# Editing a helical minibinder against an Abi family protein

The starting design was a 66-residue minibinder whose two helices, joined by a short loop, lay against a largely helical surface of an Abi family protein from Bacteroidales.

Target sequence: MKKTYTIDQQIARLKSNGMAFDDEEKAKEILLDVGYYRLGFYSFPYEIKFPCLEHRDHKLKPGTTFKNVYDLYEFDSRLRRLLLNALDRYRGQYPHKIYYKYIATVY

Starting binder: MTKEELQIKALEYAIQLMKLWPKFSRLMRKGEITKEALEEMEKELDKIDEKFDKDEEEEEEEEEEQ

Co-folded model of the target and the binder:
């Protein structure tokens, strides 16, 4: 069951879990762009009960910031984008059949 | 550098990028993520990204010289 929260409600919920914010207006922009639940995946390593999945209370380790969570998201997202770009350049610039044969020989 | 060489290098960059995912996954599983550890990962990614862009610049320069 998915609950709909305003951006202000999302910030308040993150604060109640112990998240610190250096720049709330920037955090609101990021939440609008990325999504509350998508960013929530990257907060899991900072939970006090990590890696326990039972009875998650979402309480965070002391000193956890929104920037900590966003930096993990941004690294993962950038890695995925660069990988896709590299694969697109490999596939899109050669006759598909010729380079599949070459690559299959190497790997 | 030929186009074939650059496309093979694109695959090599993809392989280097794929090797970073196990390192990142281990960082996430430890639950003790330091600023220094993530910065080290970001520097590795920047190095791969910068080299990829530089090889493209060399291809463009060679085409213009011809």
């Amino acid at each position: 069951m998915k609950k709909t929260y305003t951006i202000d409600q999302q910030i308040a919920r993150l604060k109640s879990n112990g998240m610190a914010f250096d720049d709330e207006e920037k955090a609101k922009e990021i939440l609008l762009d990325v999504g509350y639940y998508r960013l929530g995946f990257y907060s899991f390593p900072y939970e006090i009960k990590f890696p326990c999945l039972e009875h998650r209370d979402h309480k965070l380790k002391p000193g956890t910031t929104f920037k900590n969570v966003y930096d993990l998201y941004e690294f993962d997202s950038r890695l995925r984008r660069l990988l896709l770009n590299a694969l697109d350049r490999y596939r899109g610039q050669y006759p598909h059949k010729i380079y599949y044969k070459y690559i299959a020989t190497v790997y | 550098m030929t186009k074939e060489e650059l496309q093979i290098k694109a695959l090599e960059y993809a392989i280097q990028l794929m090797k970073l995912w196990p390192k990142f996954s281990r960082l996430m599983r430890k639950g003790e993520i330091t600023k220094e550890a993530l910065e080290e990962m970001e520097k590795e990614l920047d190095k791969i990204d910068e080299k990829f862009d530089k090889d493209e610049e060399e291809e463009e320069e060679e085409e213009e010289e011809q």

All structures and changes in binding described here were computed, and none was measured. The binder's helices covered target Leu72, Phe75, Leu79, Leu82 and Leu83, its loop met target Pro45, Tyr46 and Lys61, and acidic residues on its second helix paired with target Arg78 and Arg89. Each round edited the working design, the best binder so far, and was judged against it.

## Glutamate 4 to threonine and lysine 30 to arginine

These edits appeared to have no effect on predicted binding and were not kept. Both lay at the margins of the interface: Thr4 gained only a glancing contact with target Tyr94, and Arg30, like the lysine, grazed target Phe50.

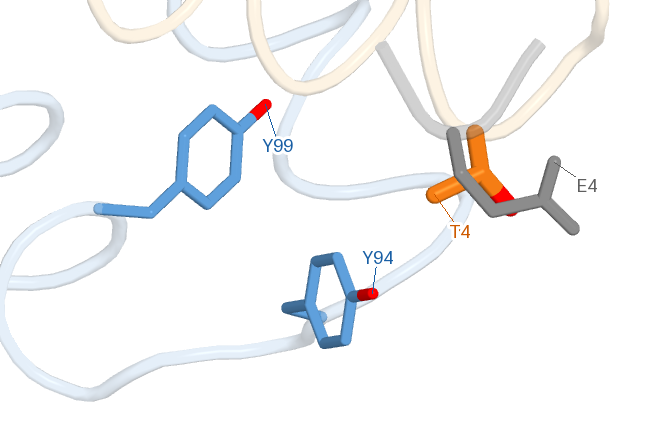
Glutamate 4 (gray) to threonine (orange), with target Tyr94 and Tyr99 in blue. The close-ups each come from a single predicted structure, whose polar contacts are dashed; a bond that most other predictions lack is treated as absent in the text.

## Methionine 41 to leucine

With leucine at position 41, predicted binding got better, and the edit was carried forward. Both side chains rested against target Phe75 from the second helix. Leucine, being less flexible, may have given up less freedom on meeting the ring.

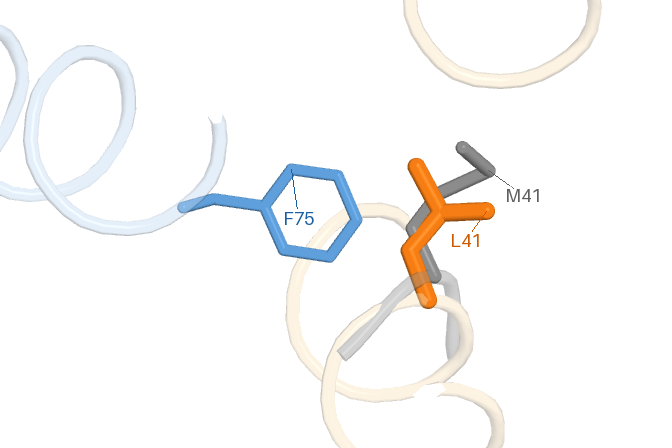
Methionine 41 to leucine, beside target Phe75.

## Alanine 10 to glutamate and leucine 20 to aspartate

In this variant, the modelled interaction was greatly weakened, and it was discarded. Ala10 had lain against target Tyr90, and Leu20 against target Leu79. The edited binder could not be placed reliably, plausibly because burying carboxylates against nonpolar surfaces is costly.

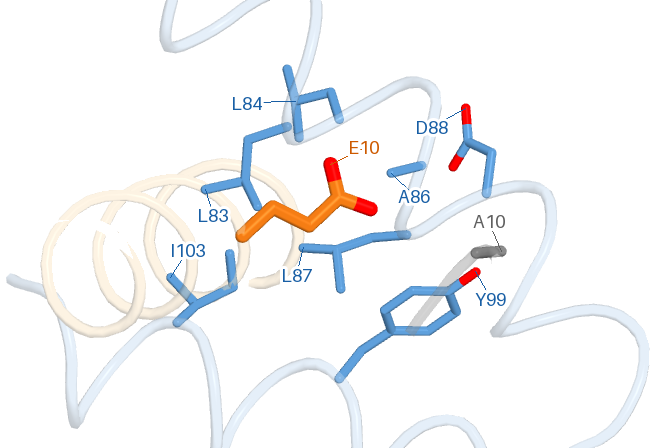
Alanine 10 to glutamate, overlaid on the earlier pose near target Ala86 and Leu87.

## Leucine 11 to phenylalanine and leucine 41 to valine

This pair sharply weakened predicted binding and was dropped. Position 11 exchanged target Tyr90 for Tyr102, the shorter Val41 still reached target Phe75, and binder Leu20 lost target Leu79. Either change in shape could have disturbed the fit.

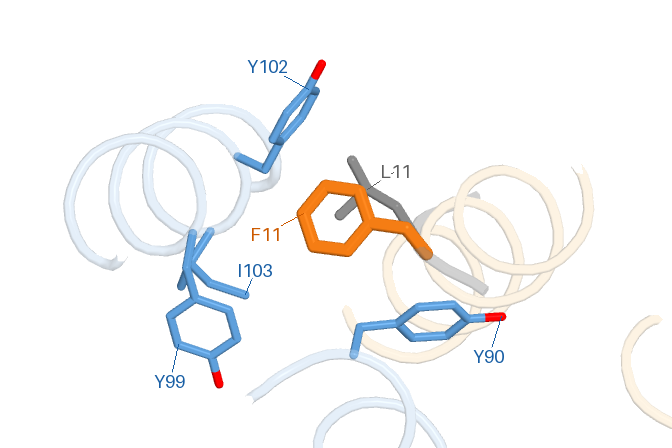
Leucine 11 to phenylalanine, with target Tyr90 and Tyr102.

## Leucine 6 to tyrosine and phenylalanine 52 to tyrosine

The two tyrosines appeared to improve computed binding and entered the working design. Leu6 had lacked a stable partner, whereas Tyr6 lay against target Arg89 and Tyr94. Position 52 loosened its contact with that arginine, but binder Ala10 and Tyr13 now met it and Asp53 formed a salt bridge to it. Fuller enclosure of the arginine may explain the gain.

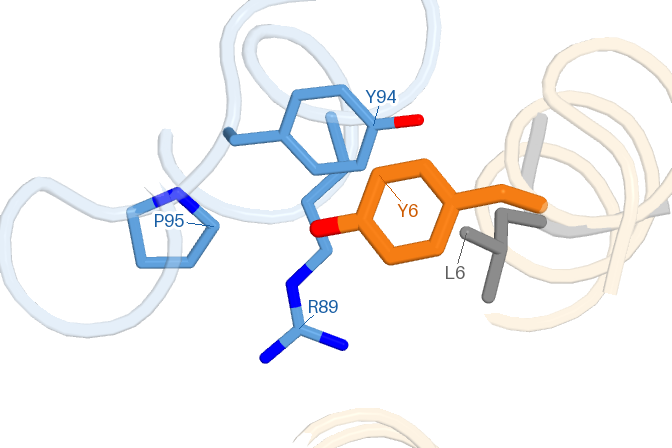
Leucine 6 to tyrosine near target Arg89 and Tyr94, with the old binder overlaid on the new pose.

## Phenylalanine 24 to tyrosine

With tyrosine here, predicted binding got worse, so phenylalanine stayed. The ring still met target Leu72, Phe75 and Asp76 and gained a hydrogen bond to the aspartate, but binder Met28 lost target Phe41 and Tyr42. Accommodating the hydroxyl may have cost more than the bond returned.

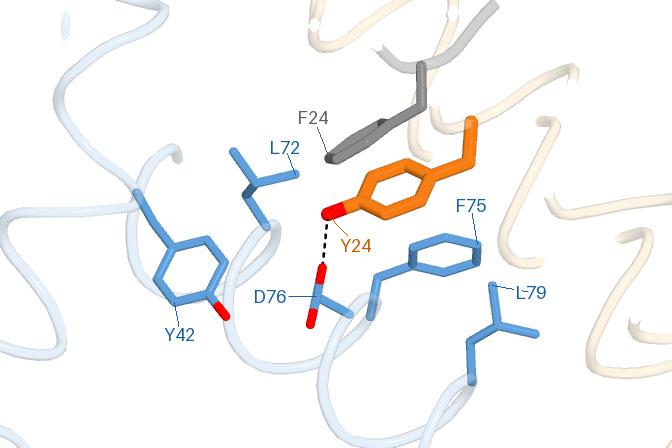
Phenylalanine 24 to tyrosine, among target Leu72, Phe75 and Asp76.

## Isoleucine 33 to tyrosine and aspartate 46 to tyrosine

In this variant, the predicted interaction was severely weakened, and neither edit was kept. Ile33 had nestled against target Pro45, Tyr46 and Leu72, while Asp46 had paired with target Arg78. No dependable pose emerged, so crowding at the loop and loss of charge both remained possible causes.

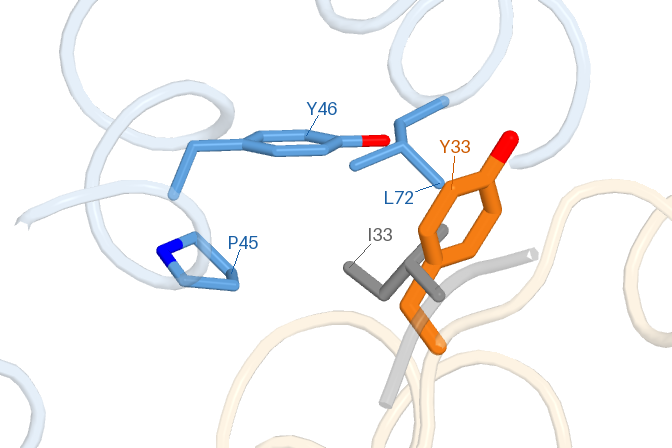
Isoleucine 33 to tyrosine, overlaid on the earlier pose beside target Pro45, Tyr46 and Leu72.

## Alanine 14 to phenylalanine and phenylalanine 24 to methionine

These edits weakened modelled binding and were set aside. Phe14 made fuller contact with target Leu83 and Ala86, but Met24 retained only target Phe75, and binder Met28 lost target Tyr42 and Leu72. Losing the ring at position 24 may have outweighed the added packing.

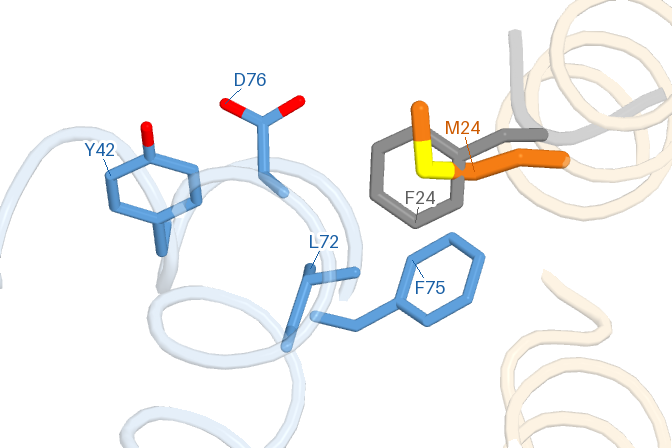
Phenylalanine 24 to methionine, with target Tyr42, Leu72, Phe75 and Asp76.

## Lysine 30 to alanine

Shortening this side chain appeared to have no effect on predicted binding, and lysine stayed. Both residues only brushed target Phe50, consistent with the earlier tolerance of arginine.

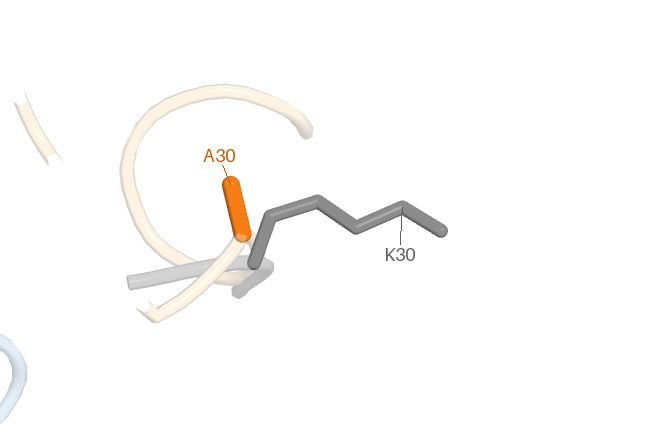
Lysine 30 to alanine, with no target residue near enough to draw.

## Glutamate 60 to asparagine

With asparagine late in the second helix, computed binding stayed where it was, and the edit was not adopted. Position 60 lost target Ile98 and binder Tyr6 lost target Tyr94, suggesting that neither contact contributed much.

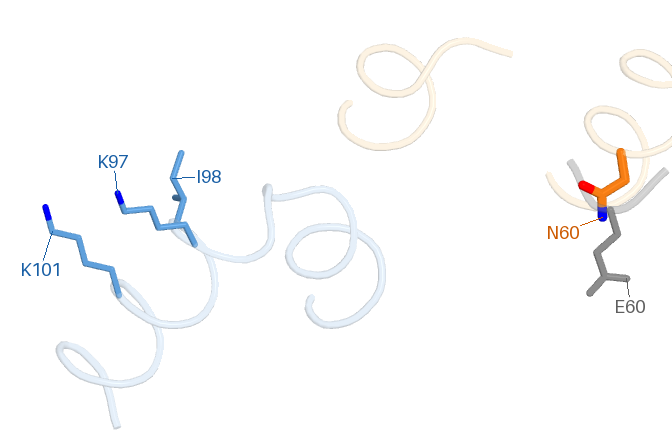
Glutamate 60 to asparagine, near target Lys97, Ile98 and Lys101.

## Glutamate 64 to asparagine

In this variant, the predicted interaction was preserved, and the working design stood. Glu64, in the binder's tail, had merely skimmed target Lys101, and asparagine found no lasting partner.

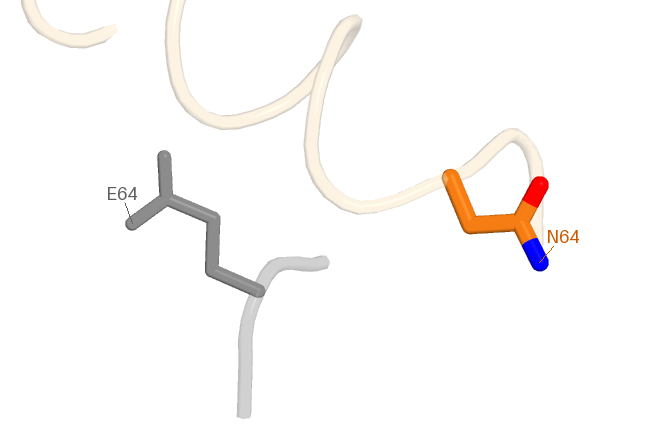
Glutamate 64 to asparagine, with the old binder overlaid on the new pose and no target residue in range.

## Tyrosine 13 to leucine and leucine 17 to isoleucine

This pair greatly weakened predicted binding and was rejected. Leu13 only grazed target Ala86 and Arg89, which tyrosine had covered, while Ile17 kept target Leu79, Leu82 and Leu83. Binder Asp53 lost its salt bridge to target Arg89, although Tyr6 and Tyr52 gained contacts there. These mixed changes did not explain so large a loss.

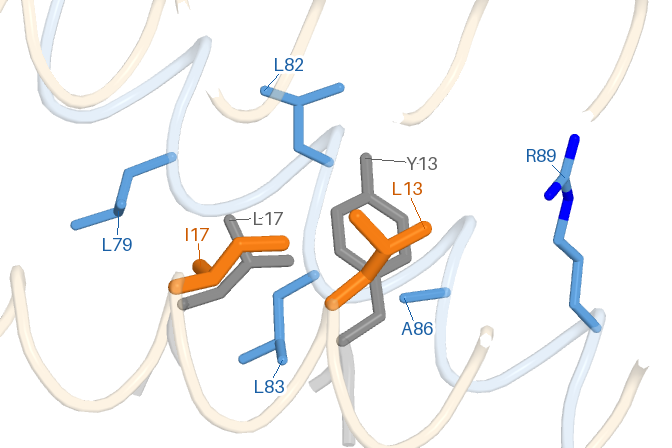
Tyrosine 13 to leucine and leucine 17 to isoleucine, facing target Leu82, Leu83, Ala86 and Arg89.

## Glutamine 7 to arginine, alanine 10 to methionine, leucine 17 to alanine and glutamate 42 to glutamine

Together these edits appeared to improve predicted binding, and all were carried forward. Arg7 kept the hydrogen bond to the backbone of target Tyr90, and Met10 reached target Ala86 as well as Arg89 and Tyr90. Ala17 gave up target Leu79, and Gln42 eased away from target Phe75. Binder Ile48 and Tyr52 closed onto target Leu82, perhaps using room left by the smaller Ala17, though no edit could be credited alone.

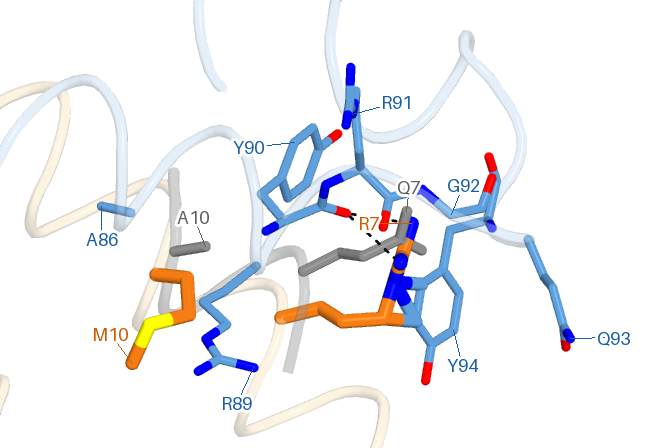
Glutamine 7 to arginine and alanine 10 to methionine near target Ala86, Arg89 and Tyr90, with the old binder overlaid on the new pose.

## Aspartate 46 to asparagine

With the neutral amide, modelled binding held steady, and aspartate stayed. A hydrogen bond replaced the salt bridge to target Arg78, suggesting that a polar partner sufficed here.

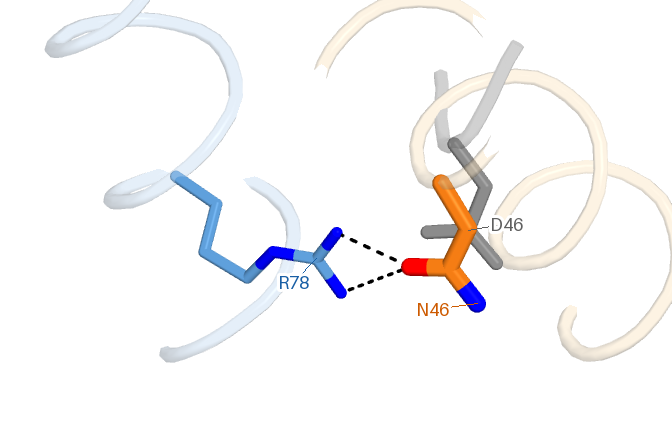
Aspartate 46 to asparagine, beside target Arg78.

## Glutamate 4 to leucine, glutamate 12 to asparagine, leucine 20 to alanine and leucine 38 to arginine

In this variant, the computed interaction was much weakened, and the edits were discarded. Positions 4 and 12 made little or no contact before or after. Ala20 scarcely reached target Leu79, Arg38 kept target Phe75 but lost Asp71 and Leu72, and binder Gly31 lost its hydrogen bond to target Lys61. Removal of the two interface leucines seemed the likeliest cause.

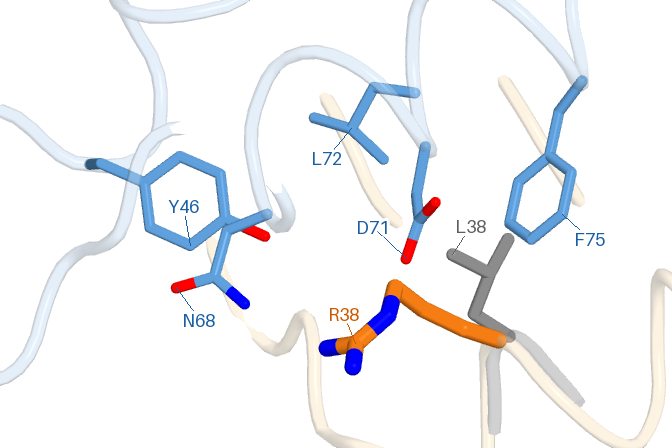
Leucine 38 to arginine, among target Asp71, Leu72 and Phe75.

## Tryptophan 21 to glutamine and aspartate 49 to glutamate

This pair strengthened predicted binding and joined the working design. Gln21 kept target Leu79 but gave up the tryptophan's contacts with target Arg80 and Leu83 and its hydrogen bond to target Asp76. Glu49 maintained the salt bridge to target Arg78. Its longer reach may have helped, but the contacts did not account for the gain.

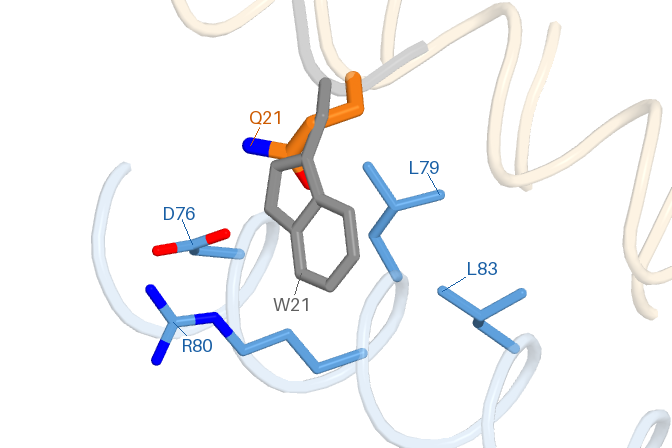
Tryptophan 21 to glutamine, with target Asp76, Leu79, Arg80 and Leu83.

## Tyrosine 52 to valine

Valine appeared to impair predicted binding, so tyrosine was retained. The ring had covered target Leu82 and Ala86, whereas valine, probably too short, made no stable contact. Binder Met10 also lost target Arg89 and Tyr90.

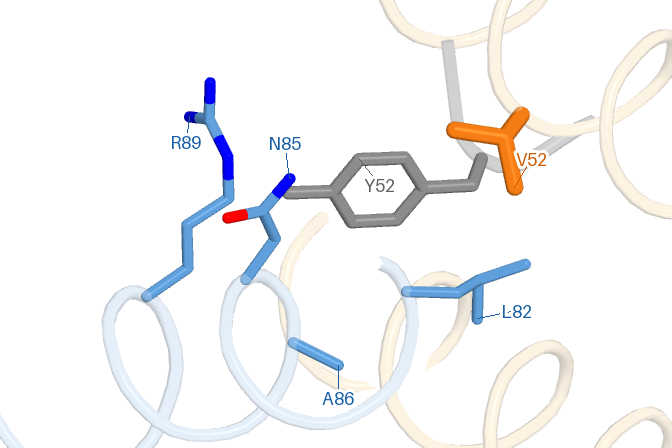
Tyrosine 52 to valine, near target Leu82 and Ala86.

## Glycine 31 to methionine and glutamate 56 to tyrosine

With these edits, predicted binding got far worse, and both were dropped. The Gly31 backbone had hydrogen-bonded to target Lys61, and Glu56 had paired with target Arg89. The variant's placement was uncertain, but methionine may have strained a turn suited to glycine, and tyrosine could not supply the lost charge.

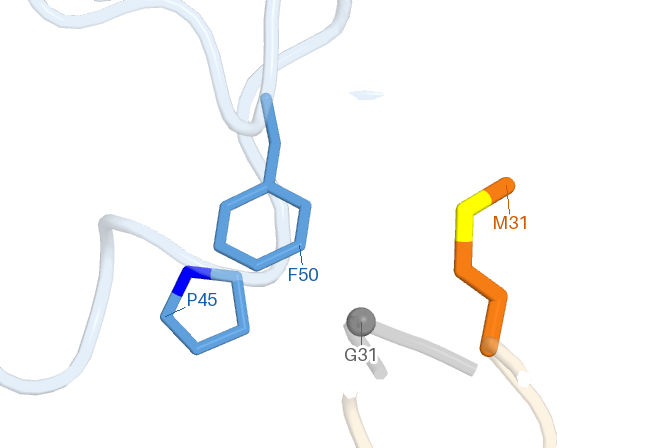
Glycine 31 to methionine, overlaid on the earlier pose near target Pro45 and Phe50.

## Tyrosine 13 to aspartate and glutamine 42 to isoleucine

In this variant, the modelled interaction was weakened, and it was not kept. Both positions touched the target only lightly before and after. Along the first helix, Tyr6 lost target Arg89 and Met10 lost target Tyr90, while binder Arg7 and Ile8 took up those partners, suggesting an unfavorable shift of the helix.

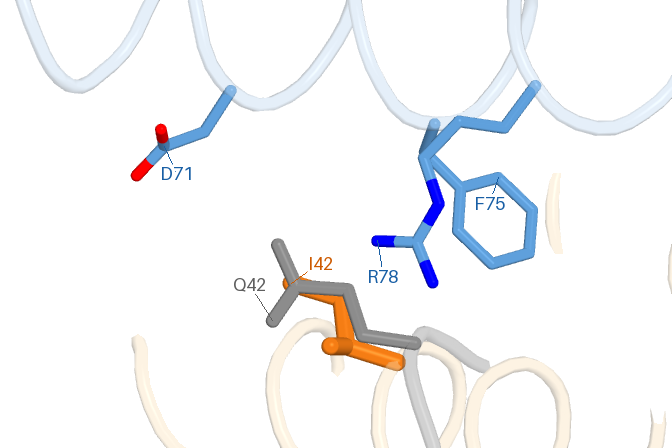
Glutamine 42 to isoleucine, with target Asp71, Phe75 and Arg78.

## The resulting design and the target's preferences

The best design was the one completed by tryptophan 21 to glutamine and aspartate 49 to glutamate, which also carried Tyr6, Arg7, Met10, Ala17, Leu41, Gln42 and Tyr52. Its interface was confidently modelled, and its predicted binding was far better than at the start.

Final binder: MTKEEYRIKMLEYAIQAMKLQPKFSRLMRKGEITKEALEELQKELDKIEEKYDKDEEEEEEEEEEQ

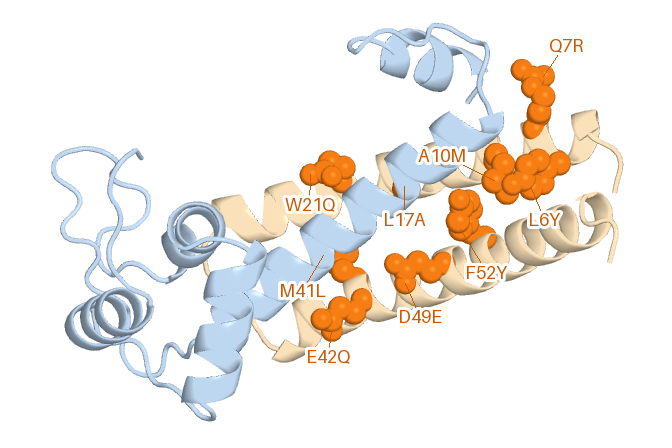
The final complex, with the target pale blue, the binder pale orange and side chains that differ from the start as orange spheres.

The predictions favored well-fitted nonpolar side chains over the target strip from Leu72 to Leu87. Binder Phe24, Leu38, Leu41 and Leu45 surrounded target Phe75, Leu20 covered target Leu79, and Ile48 and Tyr52 met target Leu82. Single edits supported leucine over methionine at 41, phenylalanine over tyrosine at 24, and tyrosine over valine at 52. Bulk was not always needed, since favored combinations included smaller residues at 17 and 21.

Around this core, the favored design kept Met28, Gly31 and Ile33 at the turn, set Tyr6, Met10 and Glu56 against target Arg89, and offered target Arg78 acidic partners at 46 and 49, although an amide served equally at 46. Edits at binder positions 4, 30, 60 and 64 could be made with little predicted effect. Less certainly, because the edits came in groups, the predictions argued against charge at 10, 13, 20 or 38, bulkier loop residues, and beta-branched replacements at 17 or 41.